Client: The target is the nitrous oxide reductase accessory protein NosL from Undibacterium.

Target sequence: MMMTRRSFILSAIASSLLASSLTGCSQSNSVKTLTPVEIDTHTTCDLDGMLLADYAGPKAQIFYTGNDTPTFFCDTVELFHTLLAPEQVKAIAAVYVQDMGKADWEQPRNNWFDAKTGFYVLGSKRHGSMGPTIASFAQETDAKKFAAEWGGKLLRYAEIKADMVDLSGGALHDTRM

Starting minibinder: QEESVEELERKYRRSEMKFFLPLELFKQSKDPEEREELFKILEKVEKNLERLARMIERRRRQQ

Folding the sequences together gives this model.
Amino acid sequence: MMMTRRSFILSAIASSLLASSLTGCSQSNSVKTLTPVEIDTHTTCDLDGMLLADYAGPKAQIFYTGNDTPTFFCDTVELFHTLLAPEQVKAIAAVYVQDMGKADWEQPRNNWFDAKTGFYVLGSKRHGSMGPTIASFAQETDAKKFAAEWGGKLLRYAEIKADMVDLSGGALHDTRM
Amino acid sequence: QEESVEELERKYRRSEMKFFLPLELFKQSKDPEEREELFKILEKVEKNLERLARMIERRRRQQ
């Protein structure tokens, strides 16, 4: 009885080492799992070619279904304009924005989070890449603190509507482009 | 793949359109700090327009 139990224990230890390699094999499928891609000095906005690294305010990225390379935007206003445009027919796999409660406003890096879970401040005095922007936060308390300091209205993802993110800004439409 | 001339020209026009809002806000602002922020934005947009113009010119020469 003791001899059989000792052999089982030794076999279990050896089997657990092999099981670790099997767990690693499962993780090869997660290579297709979309994760946010960090910007660098060459990253450009899809809409206008602007270098994201040169501008203040929250950045954004979209992963379209079937493409593991994100489409970048230098401003959350451009993200929501794109998402809410009637021409938007591509299937979307993931959307990320930066948490400006943690990121530096002038040179934002890292701190990407799922845009659908965010808290947003519209109409603040704090400028993004093109002037007026929508500040994005992973935490409600950070969004409320920002709104108290800079003004603006707190919104959730689903409350952002197309008329709030018109890239014309009124002035651009007045020129009738 | 390299962007076509047409794609670069589209981006140029969109960058021009985005120039107008910060310019209008700059004209209206009386706050020196806000004016400085908006001026820096305008300078960066102008640099982007110049970069796109050079890329367009180079691509036209290659065709």
């Amino acid at each position: 009885m003791m001899m059989t139990r000792r052999s089982f224990i030794l076999s279990a230890i050896a089997s657990s080492l092999l099981a670790s390699s099997l767990t690693g094999c499962s993780q090869s499928n997660s290579v297709k799992t979309l994760t946010p891609v960090e910007i660098d000095t060459h990253t450009t906005c899809d809409l206008d070619g602007m270098l994201l690294a040169d501008y203040a305010g929250p950045k954004a990225q979209i992963f379209y279904t079937g493409n593991d390379t994100p489409t970048f935007f230098c401003d959350t206003v451009e993200l929501f304009h794109t998402l809410l445009a009637p021409e938007q027919v591509k299937a979307i796999a993931a959307v990320y924005v930066q948490d400006m409660g943690k990121a530096d406003w002038e040179q934002p890096r890292n701190n990407w989070f799922d845009a659908k879970t965010g808290f947003y401040v519209l109409g603040s005095k704090r400028h993004g890449s093109m002037g007026p922007t929508i500040a994005s936060f992973a935490q409600e308390t950070d969004a409320k603190k920002f709104a108290a300091e800079w003004g603006g209205k707190l919104l959730r993802y689903a409350e952002i509507k197309a008329d709030m993110v018109d890239l014309s800004g009124g002035a651009l439409h007045d020129t009738r482009m | 793949q390299e962007e076509s001339v047409e794609e670069l020209e589209r981006k140029y026009r969109r960058s021009e359109m985005k120039f107008f809002l910060p310019l209008e806000l700059f004209k209206q602002s009386k706050d020196p700090e806000e004016r400085e922020e908006l001026f820096k934005i305008l300078e960066k947009v102008e640099k982007n327009l110049e970069r796109l113009a050079r890329m367009i010119e180079r691509r036209r020469r290659q065709q």

Consultant: All structures and binding effects here are computational predictions, not experimental findings.

Client: What does I41→Q, in the binder's second helix, do?

Consultant: It is predicted to weaken binding. I41 only grazes the target loop around H127 and G131. Glutamine rests against target M130, but binder L21 and L25 lose target P132, and binder E34 loses target H127. A polar side chain here may disturb how both helices sit on that loop. The starting design remains the reference.

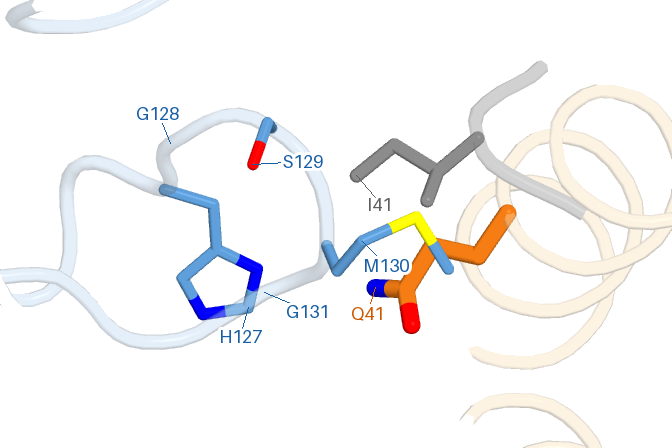
I41→Q near target H127, M130 and G131, with the old side chain gray, the new one orange and target residues blue. In every panel, a dashed line is a polar contact in that particular model; the text follows the consensus of the predictions, so the two can differ.

Client: And L21→D, in the first helix?

Consultant: Predicted affinity is essentially unchanged, so the reference stays. Leucine lies against target P132, while aspartate just brushes M130. Elsewhere, binder K11 and R51 gain contact with target D46 and L51, respectively, and binder K44 stops packing against target D54. The gains may offset the lost hydrophobic contact.

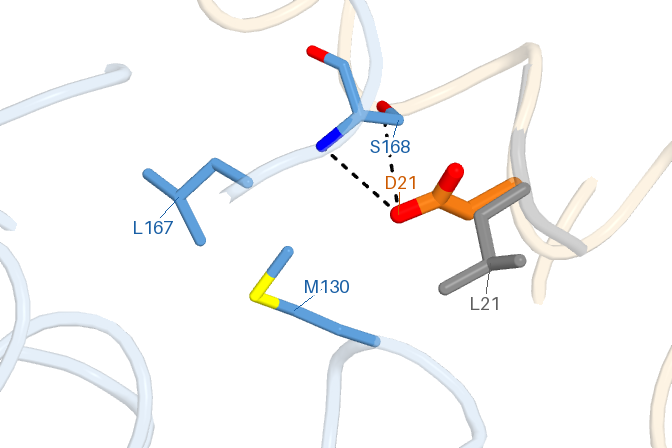
L21→D with target M130, L167 and S168, the old binder superimposed on the new pose.

Client: How does N48→Y fare, in the second helix?

Consultant: This mutant is a poorer predicted binder. Like asparagine, tyrosine hydrogen-bonds to the backbone of target D48 and touches M50, and it adds contact with G49. However, binder K44 and R51 lose their hydrogen bonds to target Y55 and G49, and binder K18 no longer packs against target D48. The ring may be too bulky to let its neighbors settle, so N48 stays.

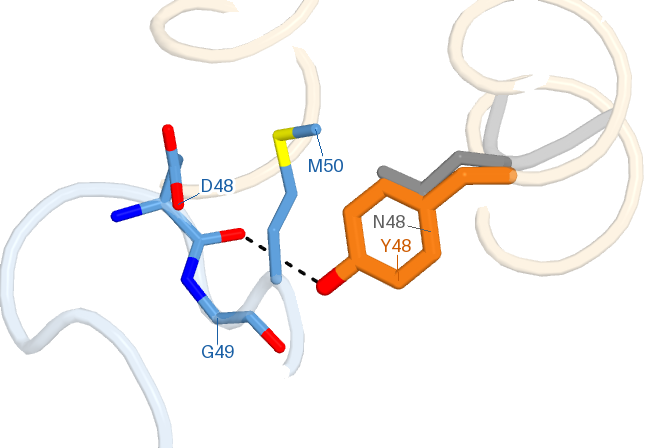
N48→Y with target D48, G49 and M50, the old binder superimposed on the new pose.

Client: What about R51→V, a turn further along?

Consultant: The predicted effect is negative. Arginine donates a hydrogen bond to the backbone of target G49. Valine is short, has no side-chain donor and makes no lasting contact with the target. Losing that bond is the likely cost.

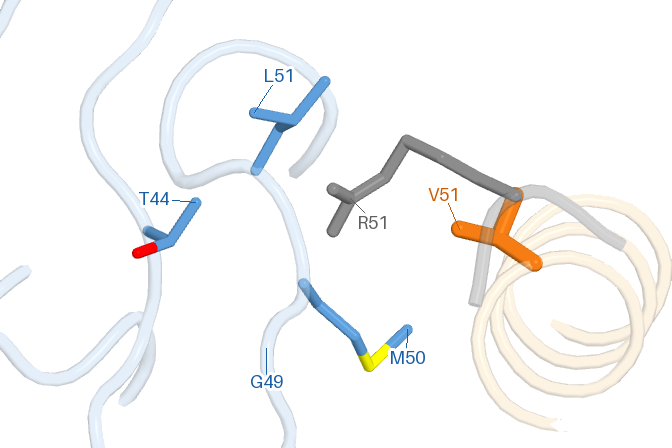
R51→V beside target T44, G49, M50 and L51.

Client: And R51→L?

Consultant: Predicted affinity is lower here too. Leucine also fails to engage the target, while binder K18 loses its packing against target D48 and binder K44 loses its backbone bond to Y55. Both mutants suggest that this position needs reach and a polar tip, so the reference keeps R51.

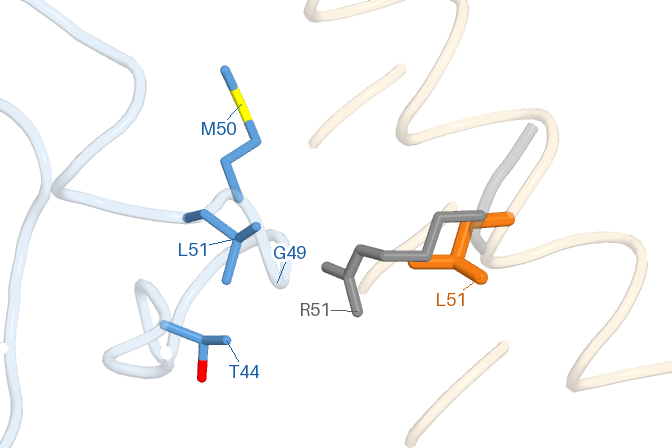
R51→L beside target T44, G49, M50 and L51.

Client: What happens with K18→Y, in the first helix?

Consultant: It is predicted to strengthen binding. Lysine forms salt bridges with target D48 and E78 and touches M130. Tyrosine gives up the salt bridges but lies against all of those residues and reaches L167. Binder I41 also gains target M130, although binder K44 stops packing against D54. Covering methionine and leucine with a ring is probably worth more than the charge pairing, which must compete with water. This mutant becomes the reference.

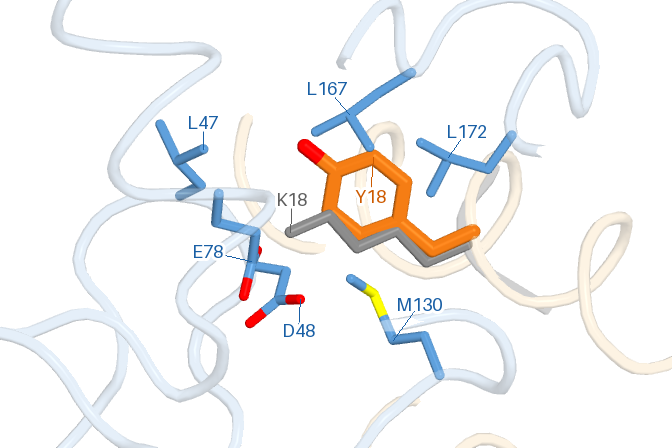
K18→Y among target D48, E78, M130 and L167.

Client: What does L38→Y do in the second helix?

Consultant: It makes a poorer predicted binder. Leucine rests against target H127. Tyrosine keeps that contact and adds a hydrogen bond to it, while binder L25 loses a contact with target M177. The larger ring may fit less comfortably, but the contacts don't settle the cause. L38 stays.

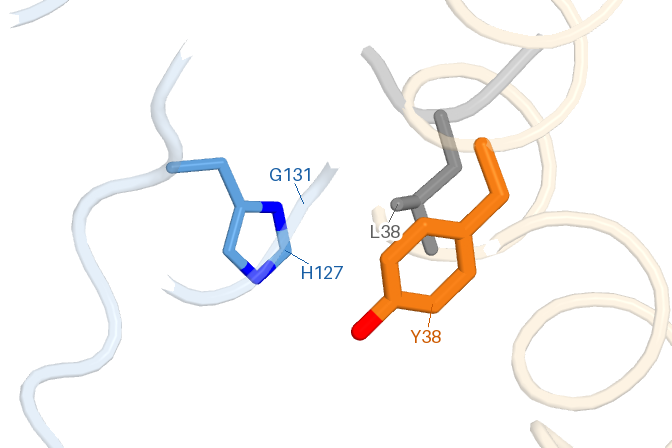
L38→Y near target H127 and G131.

Client: How about K44→R, in the same helix?

Consultant: Predicted affinity is lower, and K44 is retained. Either residue hydrogen-bonds to the backbone of target D54, bonds to Y55 through its own backbone and packs against Y55. Apart from binder L25 losing target M177, the contacts offer no explanation. Keeping the charge does not guarantee an equivalent result.

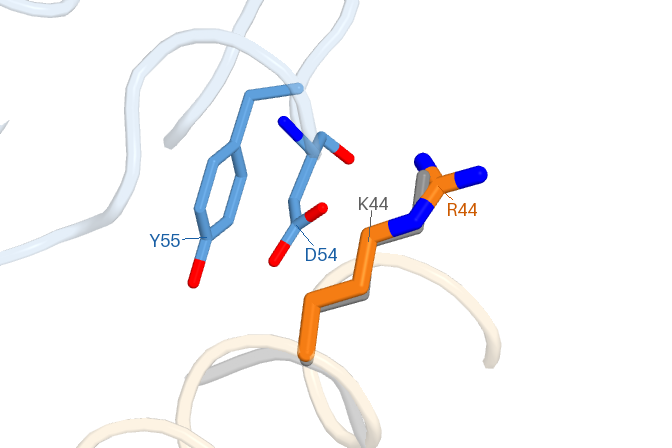
K44→R beside target D54 and Y55.

Client: And E34→D, near the start of that helix?

Consultant: The predicted effect is positive. Glutamate simply leans on target H127, whereas the shorter aspartate hydrogen-bonds to it, and binder E37 gives up its own bond to that histidine. In the first helix, R14 gains a hydrogen bond to the backbone of target L47, L21 gains target M130, and L25 trades target M177 for G131. The shorter acid seems to seat the whole binder more favorably. The reference now carries K18→Y/E34→D.

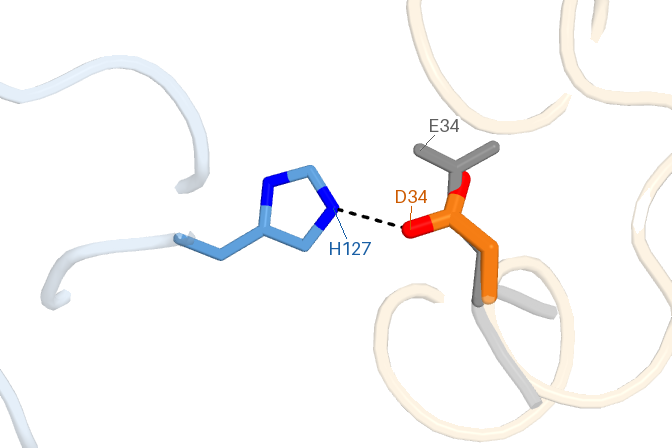
E34→D beside target H127.

Client: With D34 in place, what does Y18→K do?

Consultant: It is predicted to weaken binding greatly. The salt bridges to target D48 and E78 return, but this position loses L167. Binder R14 also loses its bond to target L47, binder M17 leaves S168, and binder L21 leaves M130. Y18 stays, and the result supports the idea that this site favors a ring over a complementary charge.

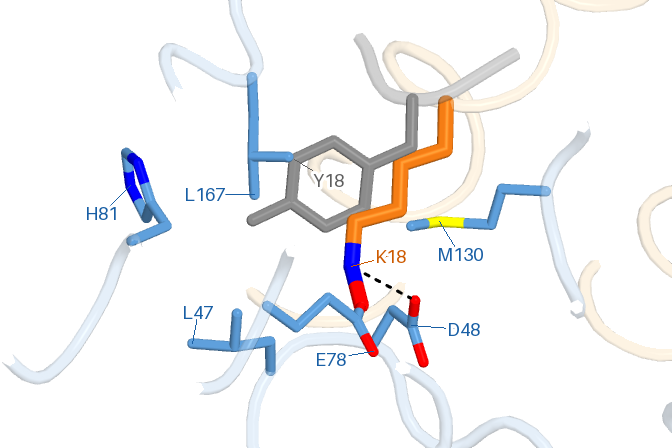
Y18→K among target D48, E78, M130 and L167.

Client: What about L38→G?

Consultant: That mutant is a much poorer predicted binder. Glycine has no side chain to lay against target H127. Binder L21 also loses target M130 and P132, and binder P22 loses M130. Glycine probably leaves a gap and may loosen the helix. Taken with the tyrosine mutant, this suggests that a medium-sized side chain fits best, so L38 remains.

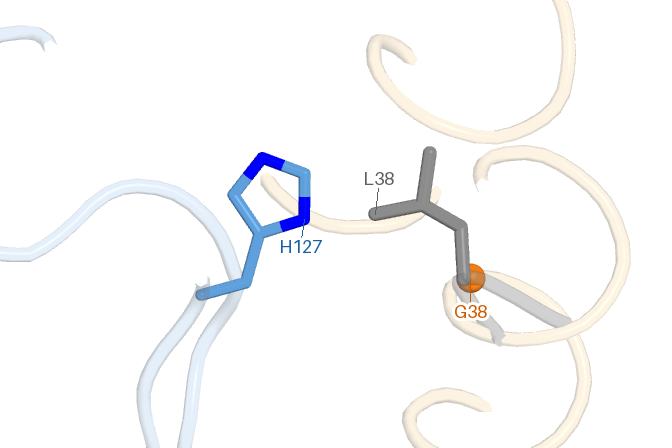
L38→G beside target H127.

Client: How does E24→L fare, in the first helix?

Consultant: Predicted affinity is far lower. Glutamate only skims target G170, and leucine makes no stable target contact. Yet binder L21 and P22 come away from target M130, and binder L25 from G131. The position's own contacts don't explain so large an effect, which may be indirect, through the placement of the helix. E24 is kept.

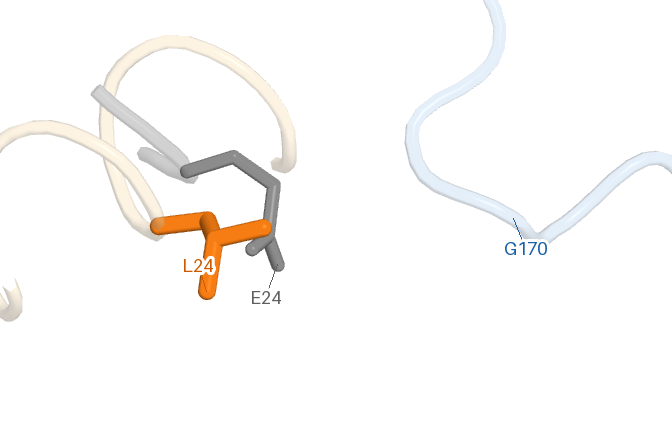
E24→L near target G170.

Client: And F20→Y, in the same helix?

Consultant: The predicted effect is about neutral. Phenylalanine lies against target G169, while tyrosine has no persistent contact, and binder L21 loses target M130. The G169 contact therefore seems dispensable. The reference keeps F20.

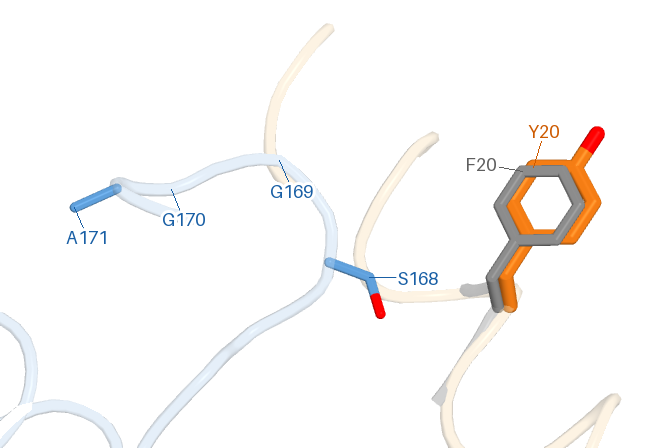
F20→Y near target S168, G169, G170 and A171.

Client: What comes of E37→Q, in the second helix?

Consultant: It is predicted to weaken binding sharply. E37 rests on target H127, close to the like-charged target E106. Glutamine removes that possible repulsion, stays against H127 and hydrogen-bonds to its backbone. But binder L21 and P22 lose target M130, and binder L25 loses G131. The local gain apparently comes at the expense of the first helix, so E37 stays.

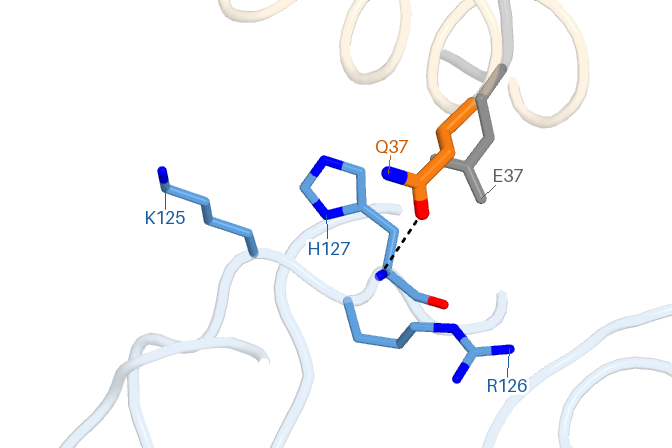
E37→Q near target K125, R126 and H127.

Client: What about L25→K, in the first helix?

Consultant: Predicted affinity barely changes, and the reference keeps L25. Leucine touches target G131 and P132, while lysine holds only P132. Its hydrocarbon stem can probably stand in for leucine while the charged tip stays in water.

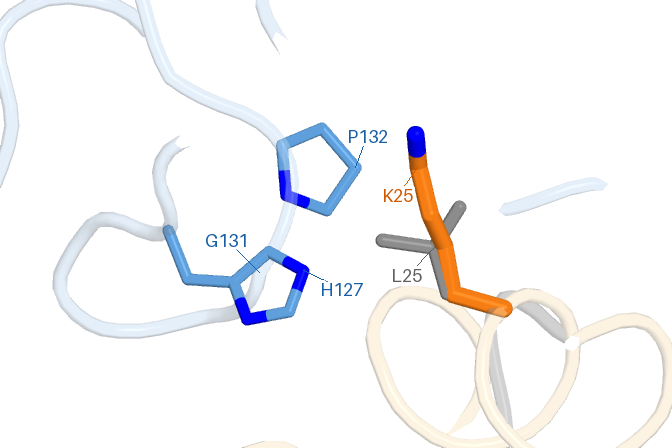
L25→K near target H127, G131 and P132.

Client: And E37→W?

Consultant: The predicted effect is strongly negative. Tryptophan keeps the contact with target H127 and adds A56, but binder L21 loses target M130, binder L25 loses G131, and binder I41 loses H127. Both uncharged replacements disturb the grip on this loop. The acid may help position the binder despite target E106, though the contacts don't show how. E37 remains.

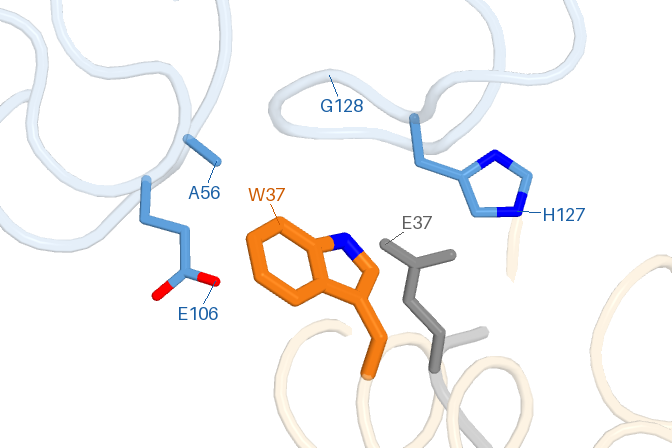
E37→W among target A56, E106, H127 and G128.

Client: How does L25→W do?

Consultant: Predicted affinity is lower, so L25 stays. Tryptophan holds target P132 and reaches R176 in place of G131, and binder E37 regains a hydrogen bond to target H127. Lysine also gives up G131 without a clear penalty, so the rigid bulk of tryptophan is the likelier problem.

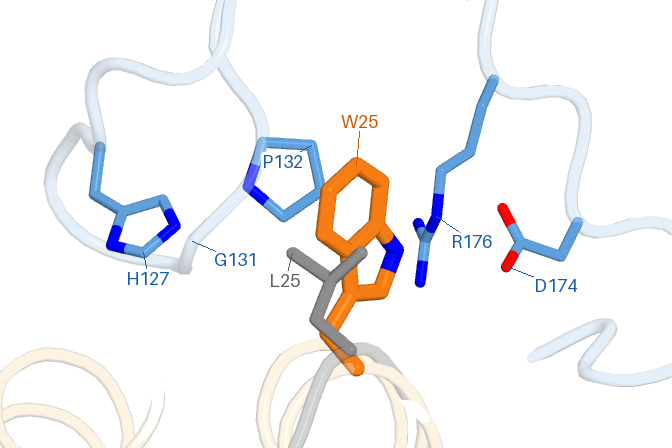
L25→W near target G131, P132 and R176.

Client: What does D34→F do?

Consultant: It gives a far poorer predicted binder. Phenylalanine touches target H127 but cannot replace the aspartate's hydrogen bond, and the binder shifts on the target. Among the new contacts, binder Y18 bonds to target E78 and binder L25 meets L172. However, binder R14 loses its bond to target L47, binder M17 leaves S168, and binder L21 leaves M130. The bond from D34 probably helps fix the binder's position, so D34 is kept.

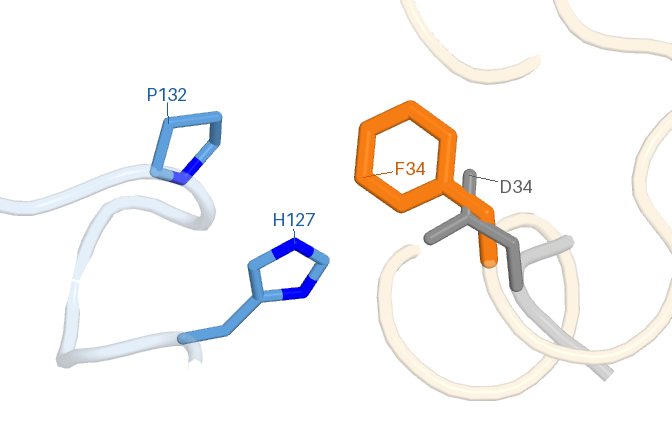
D34→F with target H127 and P132, the old binder superimposed on the new pose.

Client: Which design is best overall?

Consultant: The one carrying K18→Y/E34→D. It is a much better predicted binder than the starting design, and its interface is modelled with confidence.

Final minibinder: QEESVEELERKYRRSEMYFFLPLELFKQSKDPEDREELFKILEKVEKNLERLARMIERRRRQQ

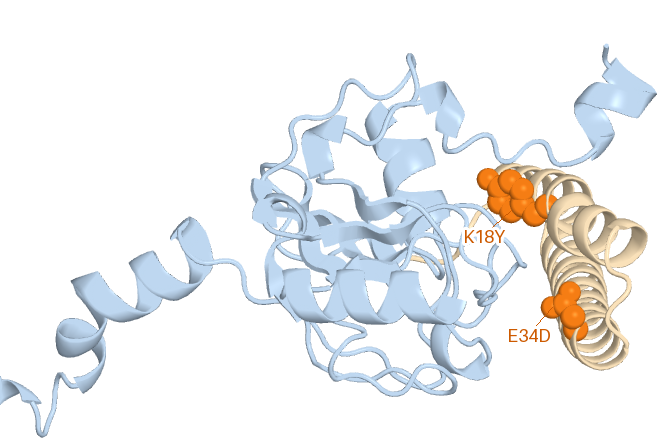
The whole final complex, with the target pale blue, the binder pale orange and the side chains that differ from the start as orange spheres.

Client: What does this target want from a binder?

Consultant: The predictions favor a binder that holds the target loops on both sides of the site. On the loop from H127 to P132, they favor a short acid at binder position 34 to hydrogen-bond with H127, glutamate at 37, and medium-sized hydrophobic side chains at 38 and 41. At binder position 18, they favor tyrosine spanning target D48, M130 and L167.

On the stretch from target L47 to Y55, they favor hydrogen bonds to the backbone, supplied by binder R14, K44, N48 and R51. Of these, R14 is supported only by its contacts, since no mutant changes it.

Binder positions 20, 21 and 25 have some latitude, accepting tyrosine, aspartate and lysine, respectively, with little predicted change. The predictions argue against large rings at 25, 34, 37, 38 and 48, glycine at 38, glutamine at 37 or 41, lysine at 18, arginine at 44, and aliphatic replacements for E24 or R51. An added contact or a relieved charge clash is not enough by itself. The largest predicted losses all come with the first helix losing some of its hold on target M130, so each mutation is best judged across the whole interface.